# Substitutions in a minibinder directed at a VapC family toxin

A lone phenylalanine supplied the only aromatic side chain of the target site, a largely helical surface of nonpolar, polar and charged residues. The target was a type II toxin-antitoxin system VapC family toxin from the PVC group.

Target sequence: MILIDSTKYITWMRQGRNPVALLVPSLTTGELLTCGIVRIEVLRGVIKPKAKAELTRFFDIIPEIPLTSVLLREAAELAWTLDRQGQVLPLSDLIIATCAKRAGATVITEDLHFRQIPGLKLRADL

Starting 92-residue minibinder: NSNHGETDKEGLRELIETLDAFIKGEGTPVELSLRVTDIAWRDHSKKAKRKMSKVLKSAIKKLRKQGADEFMLRILELIDMVFFDPSHDEDN

The predicted pose of the binder on its target:
């Protein structure tokens, strides 16, 4: 199982690549998960209506890890622990990481903040 | 414009054969979707893409009536939208 971080989508789009086209194989094989933070961050940055429509349908297909009260409590505990170690991470990274850990998923990302989260599986590329 | 002719003919033939085989009960949803994706990544002319979109849409309708896996059907619709369907290519 893999969870694609917002930064990968943004990087692909800046490179002129279509993230939906790139991720269809992973979606087809059932390897792909997402969470609501990634959906929001990616869609809010899309300007072209065609790309927005494609990504909206894509995100509607991917199994989404729910942002429950229990999950958010776990993310808050992670944040508190890391803050006491001098490691203040963005809220979005904490929630994405907590989703991935609960699902046993590898996070695909270029964001170095994730390295600070214990027990998180990370990969730079598909 | 360039040497699309052979790629287009082969791609369209393979798409029809792959979809027809699956409609007859051959293969798995994953194998179908991956094969359609492989065809879609090839460099096809706009004319060929229109034909492939029509073929794929027709197959999706048949498969849905047969009660095929809805997750697969939504993936096939996404492939059509991203790669084949000209209605989303608003620039001419």

All structures and effects on binding were computed, and none was tested experimentally. The binder initially engaged the target through helices 2 and 4 and a C-terminal loop. Each mutant was built on the current lead, the best design to that point.

## F to M at position 83

Relative to the starting design, F to M at position 83 weakened the predicted interaction. F83, in helix 4, had rested against target A21, whereas methionine found no stable partner, suggesting that a rigid ring suited this spot better.

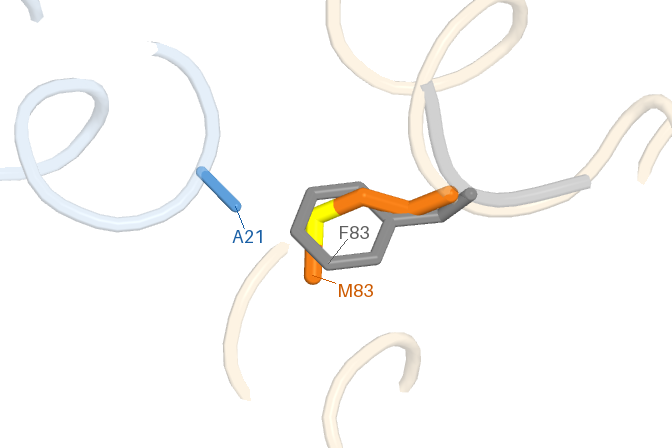
F to M at position 83 beside target A21, with the old side chain gray, the new orange and the target residue blue. Throughout, dashed lines are the polar contacts of just the one model drawn; the text goes by what most predictions agree on, which may be fewer bonds.

## R to Q at position 74, I to L at 79, M to R at 81

With these helix 4 substitutions, the binder was expected to bind far less avidly. The original residues had touched target I61, V24 and the A53/E54/R57 patch, respectively. No reliable complex emerged, so repulsion between the new arginine and target R57 remained conjecture.

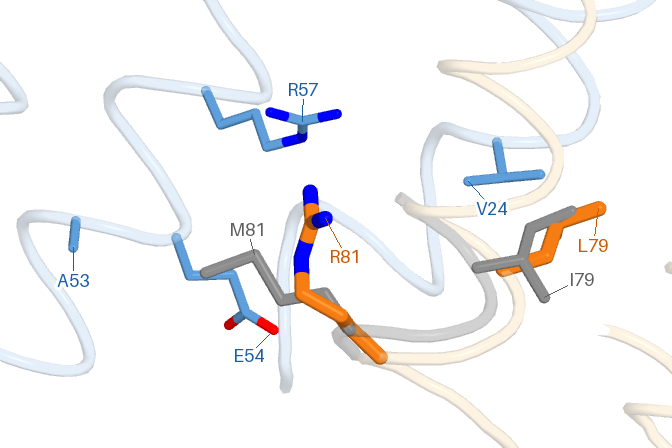
M to R at position 81 and I to L at 79, near target V24, E54 and R57.

## T to I at position 37

Following T to I at position 37, the binder was predicted to bind more tightly. This helix 2 residue kept its contact with target V24 and added P25, although binder W41 lost target L22. The larger, nonpolar side chain probably matched the valine and proline better. This mutant became the current lead.

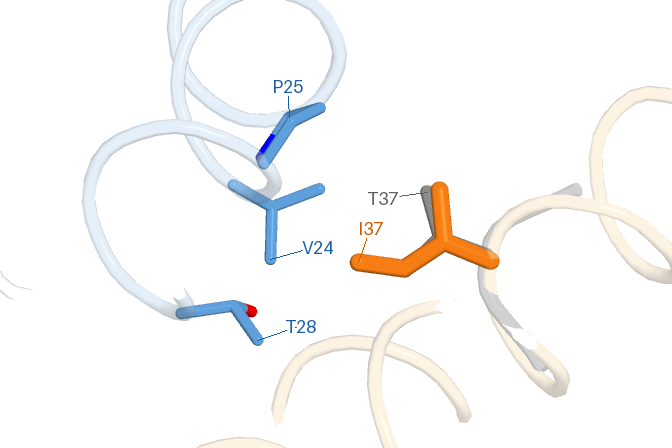
T to I at position 37, near target V24, P25 and T28.

## I to N at position 37, I to H at 79, E to T at 90

These substitutions strongly disfavored modeled binding. The binder shifted to a different pose: N37 hydrogen-bonded to the target E64 backbone, H79 met target P63, and loop residue T90 grazed target M1. Both isoleucines had covered target V24, which presumably suited polar replacements poorly.

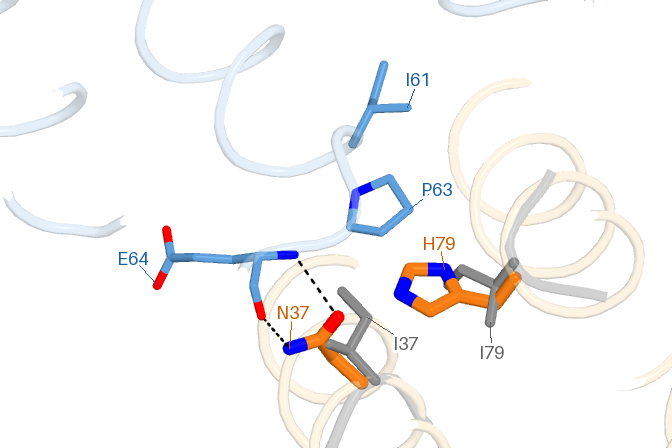
I to N at position 37 and I to H at 79, near target P63 and E64, with the old binder superimposed on the new pose.

## H to Q at position 88

Modeling suggested that, upon H to Q at position 88, the binder roughly retained its affinity. The loop histidine had leaned on target K50, which glutamine only brushed, implying that this contact contributed little. The substitution was not kept.

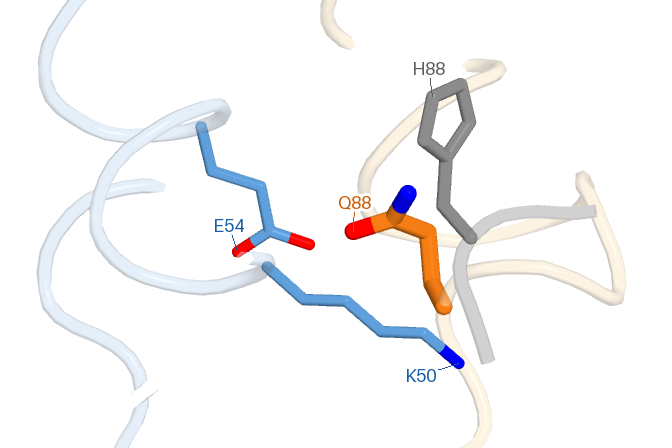
H to Q at position 88, near target K50 and E54.

## S to V at position 33, I to V at 37, E to R at 77

The computed verdict on this mutant was a large loss. Binder S33 had contacted target T28, I37 had covered V24 and P25, and E77 had skimmed R57. Reduced packing or charge repulsion was plausible, but the mutant could not be placed reliably.

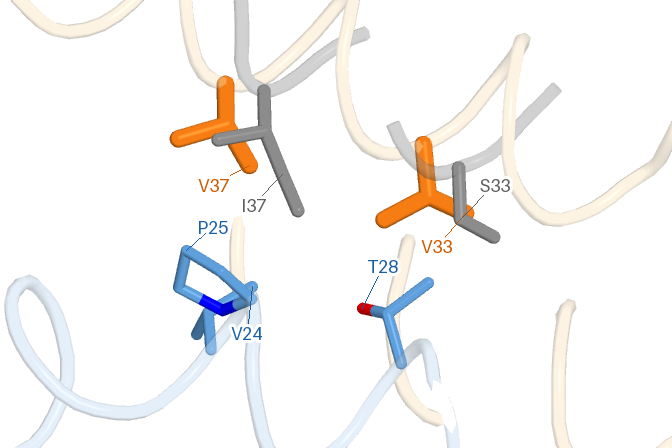
I to V at position 37 and S to V at 33, near target V24, P25 and T28.

## L to R at position 78, M to I at 81, F to V at 83

Relative to the current lead, these substitutions made the predicted interaction far weaker. Binder L78 had nestled among target V20, R57, F58 and I61, with M81 and F83 making neighboring contacts. Placing a charge in that mostly nonpolar hollow was a likely cost, although no trustworthy structure confirmed it.

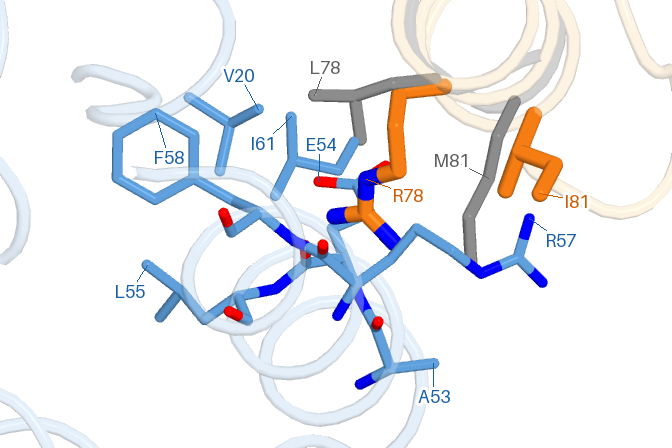
L to R at position 78 and M to I at 81, superimposed on the earlier pose, near target V20, R57, F58 and I61.

## L to F at position 34, R to P at 74, E to L at 90

With this combination, much less avid binding was expected. In helix 2, F34 touched target P25 and T29 instead of T28 and T29, while binder I75 picked up T28. P74 still met target I61 but lacked the hydrogen bond from arginine to the D60 backbone, and it may also have strained helix 4. Position 90 remained unengaged.

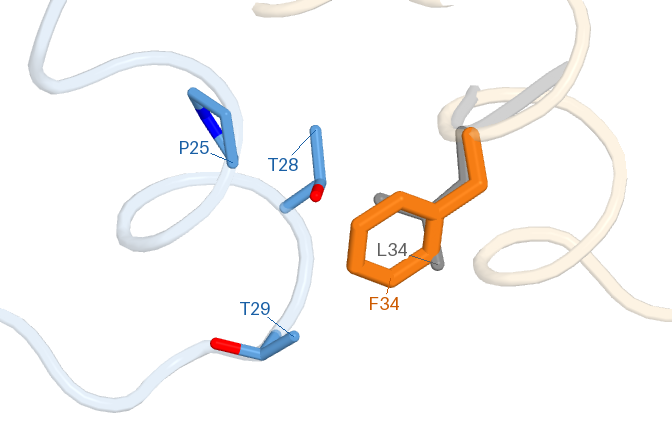
L to F at position 34, near target P25, T28 and T29.

## S to Q at position 33, L to S at 34, R to V at 74

Following these substitutions, the binder was predicted to bind far less tightly. Its placement was uncertain, but serine probably could not replace leucine against target T28 and T29, and a valine side chain could not hydrogen-bond to target D60.

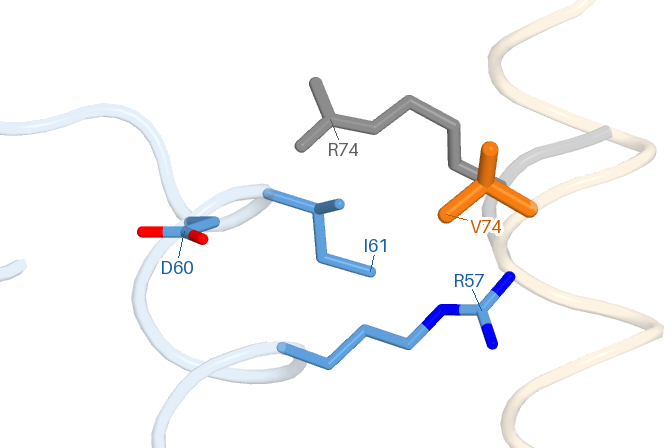
R to V at position 74, near target R57, D60 and I61.

## W to Y at position 41, M to L at 72, H to F at 88

Together, these substitutions favored modeled binding. Where W41 in helix 2 had simply touched target A21, tyrosine hydrogen-bonded to its backbone and lay against P25. Binder F88 maintained the contact with target K50, F83 gained V24, and position 72 still had no steady partner. The tyrosine hydroxyl offered a plausible explanation, but its effect was not isolated. All three were carried forward.

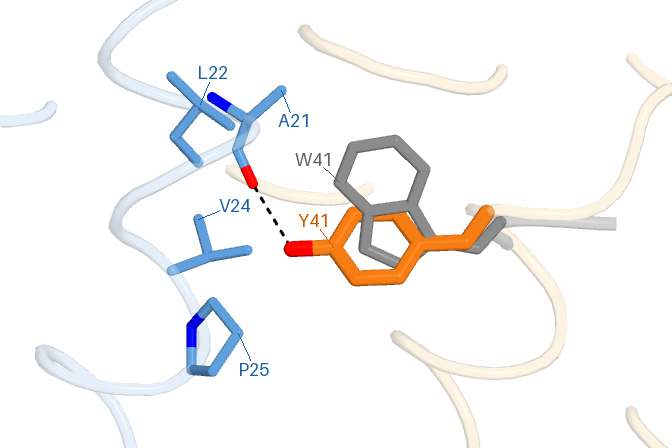
W to Y at position 41, near target A21, L22, V24 and P25.

## L to H at position 34, I to V at 75, L to S at 78

Modeling suggested that this mutant lost much of its affinity. Binder L34 had covered target P25 and T28, I75 had met L27, and L78 had lain beside F58. No dependable pose was found, possibly because two polar replacements eroded the binder's nonpolar face.

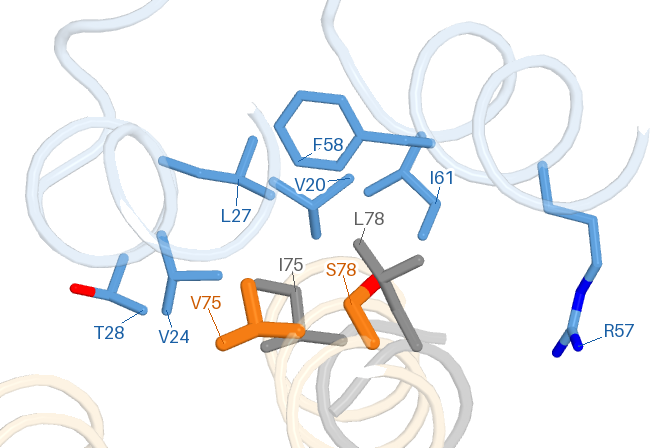
L to S at position 78 and I to V at 75, near target V20, L27, F58 and I61.

## R to E at position 74, I to D at 75, L to F at 78

The predicted verdict here was a heavy loss, with no convincing bound arrangement. Glutamate could not donate arginine's hydrogen bond to target D60, aspartate would put charge beside target L27, and phenylalanine may have crowded the space that leucine had filled.

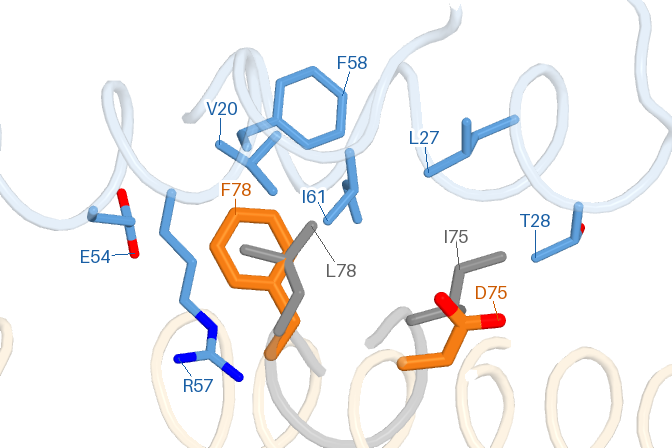
L to F at position 78 and I to D at 75, near target V20, L27, F58 and I61.

## Y to V at position 41, E to Y at 77, V to T at 82

Against the current lead, these substitutions greatly weakened the computed interaction. V41 lost tyrosine's contacts with target A21 and P25, and Y77 made no lasting contact. In helix 4, T82 preserved packing against target V20, A21 and E54 and added a hydrogen bond to E54, which evidently did not compensate.

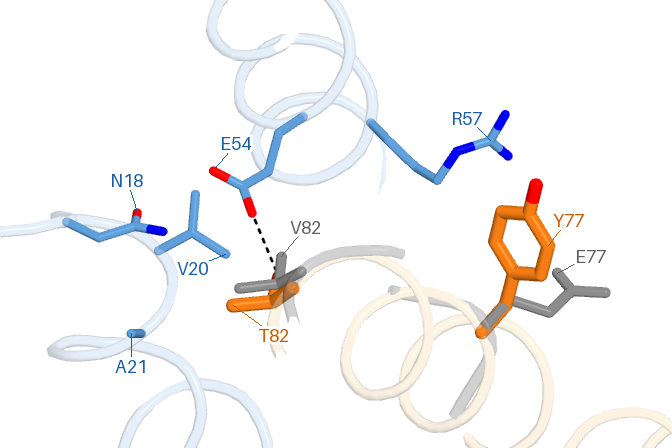
V to T at position 82 and E to Y at 77, near target V20, A21, E54 and R57.

## V to I at position 30, S to T at 33, Y to H at 41

With these helix 2 substitutions, the binder was expected to bind far less avidly. Contacts from positions 30 and 33 to target T28 were unchanged, but H41 only grazed target A21, and binder F83 lost V24. Histidine was perhaps too short to reproduce tyrosine's hydrogen bond.

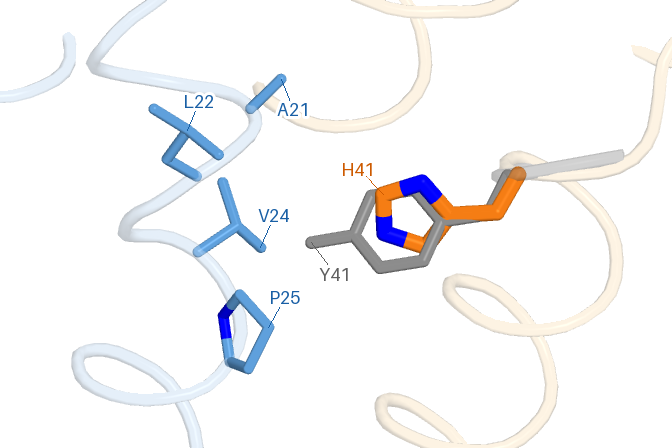
Y to H at position 41, near target A21, L22, V24 and P25.

## F to Y at position 71, I to V at 75, F to W at 88

Following these substitutions, predicted binding was about as tight as that of the current lead, which was retained. Y71 in helix 4 kept target I61 and added packing and a backbone hydrogen bond with L27. Binder V75 and W88 still met target L27 and K50, respectively. The contacts did not explain why the extra bond brought no net benefit.

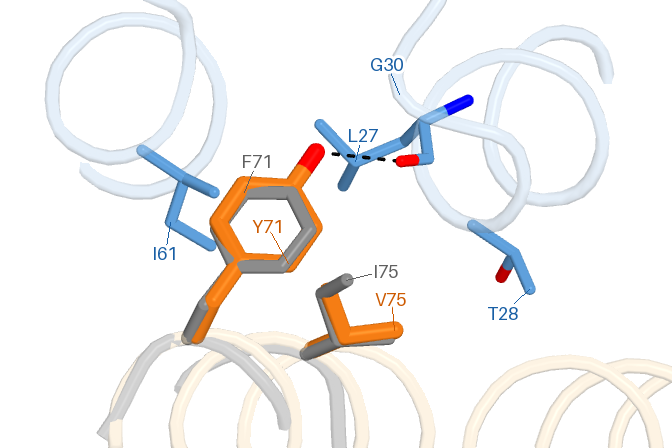
F to Y at position 71 and I to V at 75, near target L27, T28 and I61.

## T to D at position 28, M to L at 52, D to N at 91

These substitutions favored modeled binding and were kept. None of the binder positions, 28 and 91 in loops and 52 in helix 3, steadily touched the target before or after. Elsewhere, binder V30 gained target T28 and F71 gained L27, while binder S33 lost target T28 and F83 lost V24. These exchanges left the improvement unexplained.

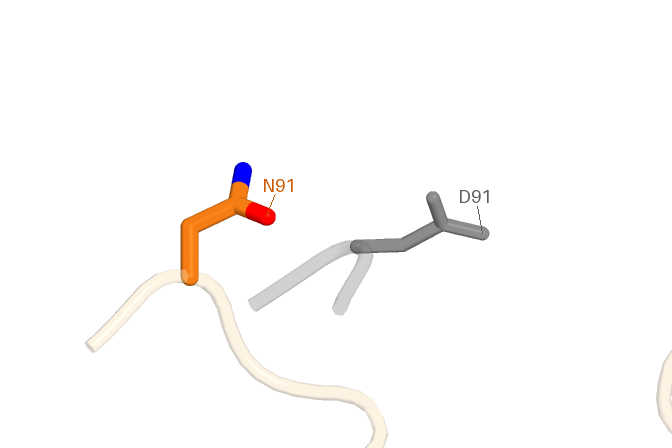
D to N at position 91, with the old binder superimposed on the new pose and no target residue close enough to draw.

## What the predictions favored

The best design combined binder D28, I37, Y41, L52, L72, F88 and N91. Its interface was confidently modeled, and its predicted binding far exceeded that of the starting design.

Final sequence: NSNHGETDKEGLRELIETLDAFIKGEGDPVELSLRVIDIAYRDHSKKAKRKLSKVLKSAIKKLRKQGADEFLLRILELIDMVFFDPSFDENN

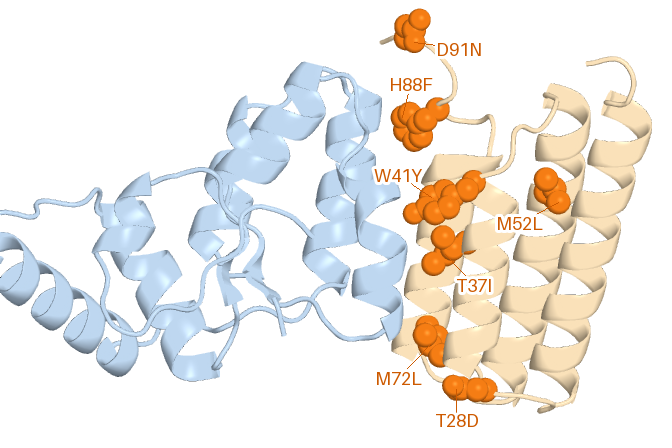
The final complex, with the target pale blue, the binder pale orange and side chains differing from the start as orange spheres.

The predictions favored a mostly nonpolar face on two binder helices. On helix 2, this meant L34 and I37 around target V24, P25, T28 and T29, with Y41 long enough to hydrogen-bond to the A21 backbone. On helix 4, it meant an aromatic residue at 71 and a branched aliphatic one at 75 against target L27, leucine at 78 against V20, F58 and I61, and arginine at 74 bonding to the D60 backbone. Binder M81, V82 and F83 extended the packing, while position 88 appeared permissive.

The models argued against polar or charged residues at 34, 37, 75, 78 and 79, shorter side chains at 41, and replacing R74 or F83. Because most of these substitutions came in combinations, the clearest individual preferences were for isoleucine over threonine at 37 and phenylalanine over methionine at 83.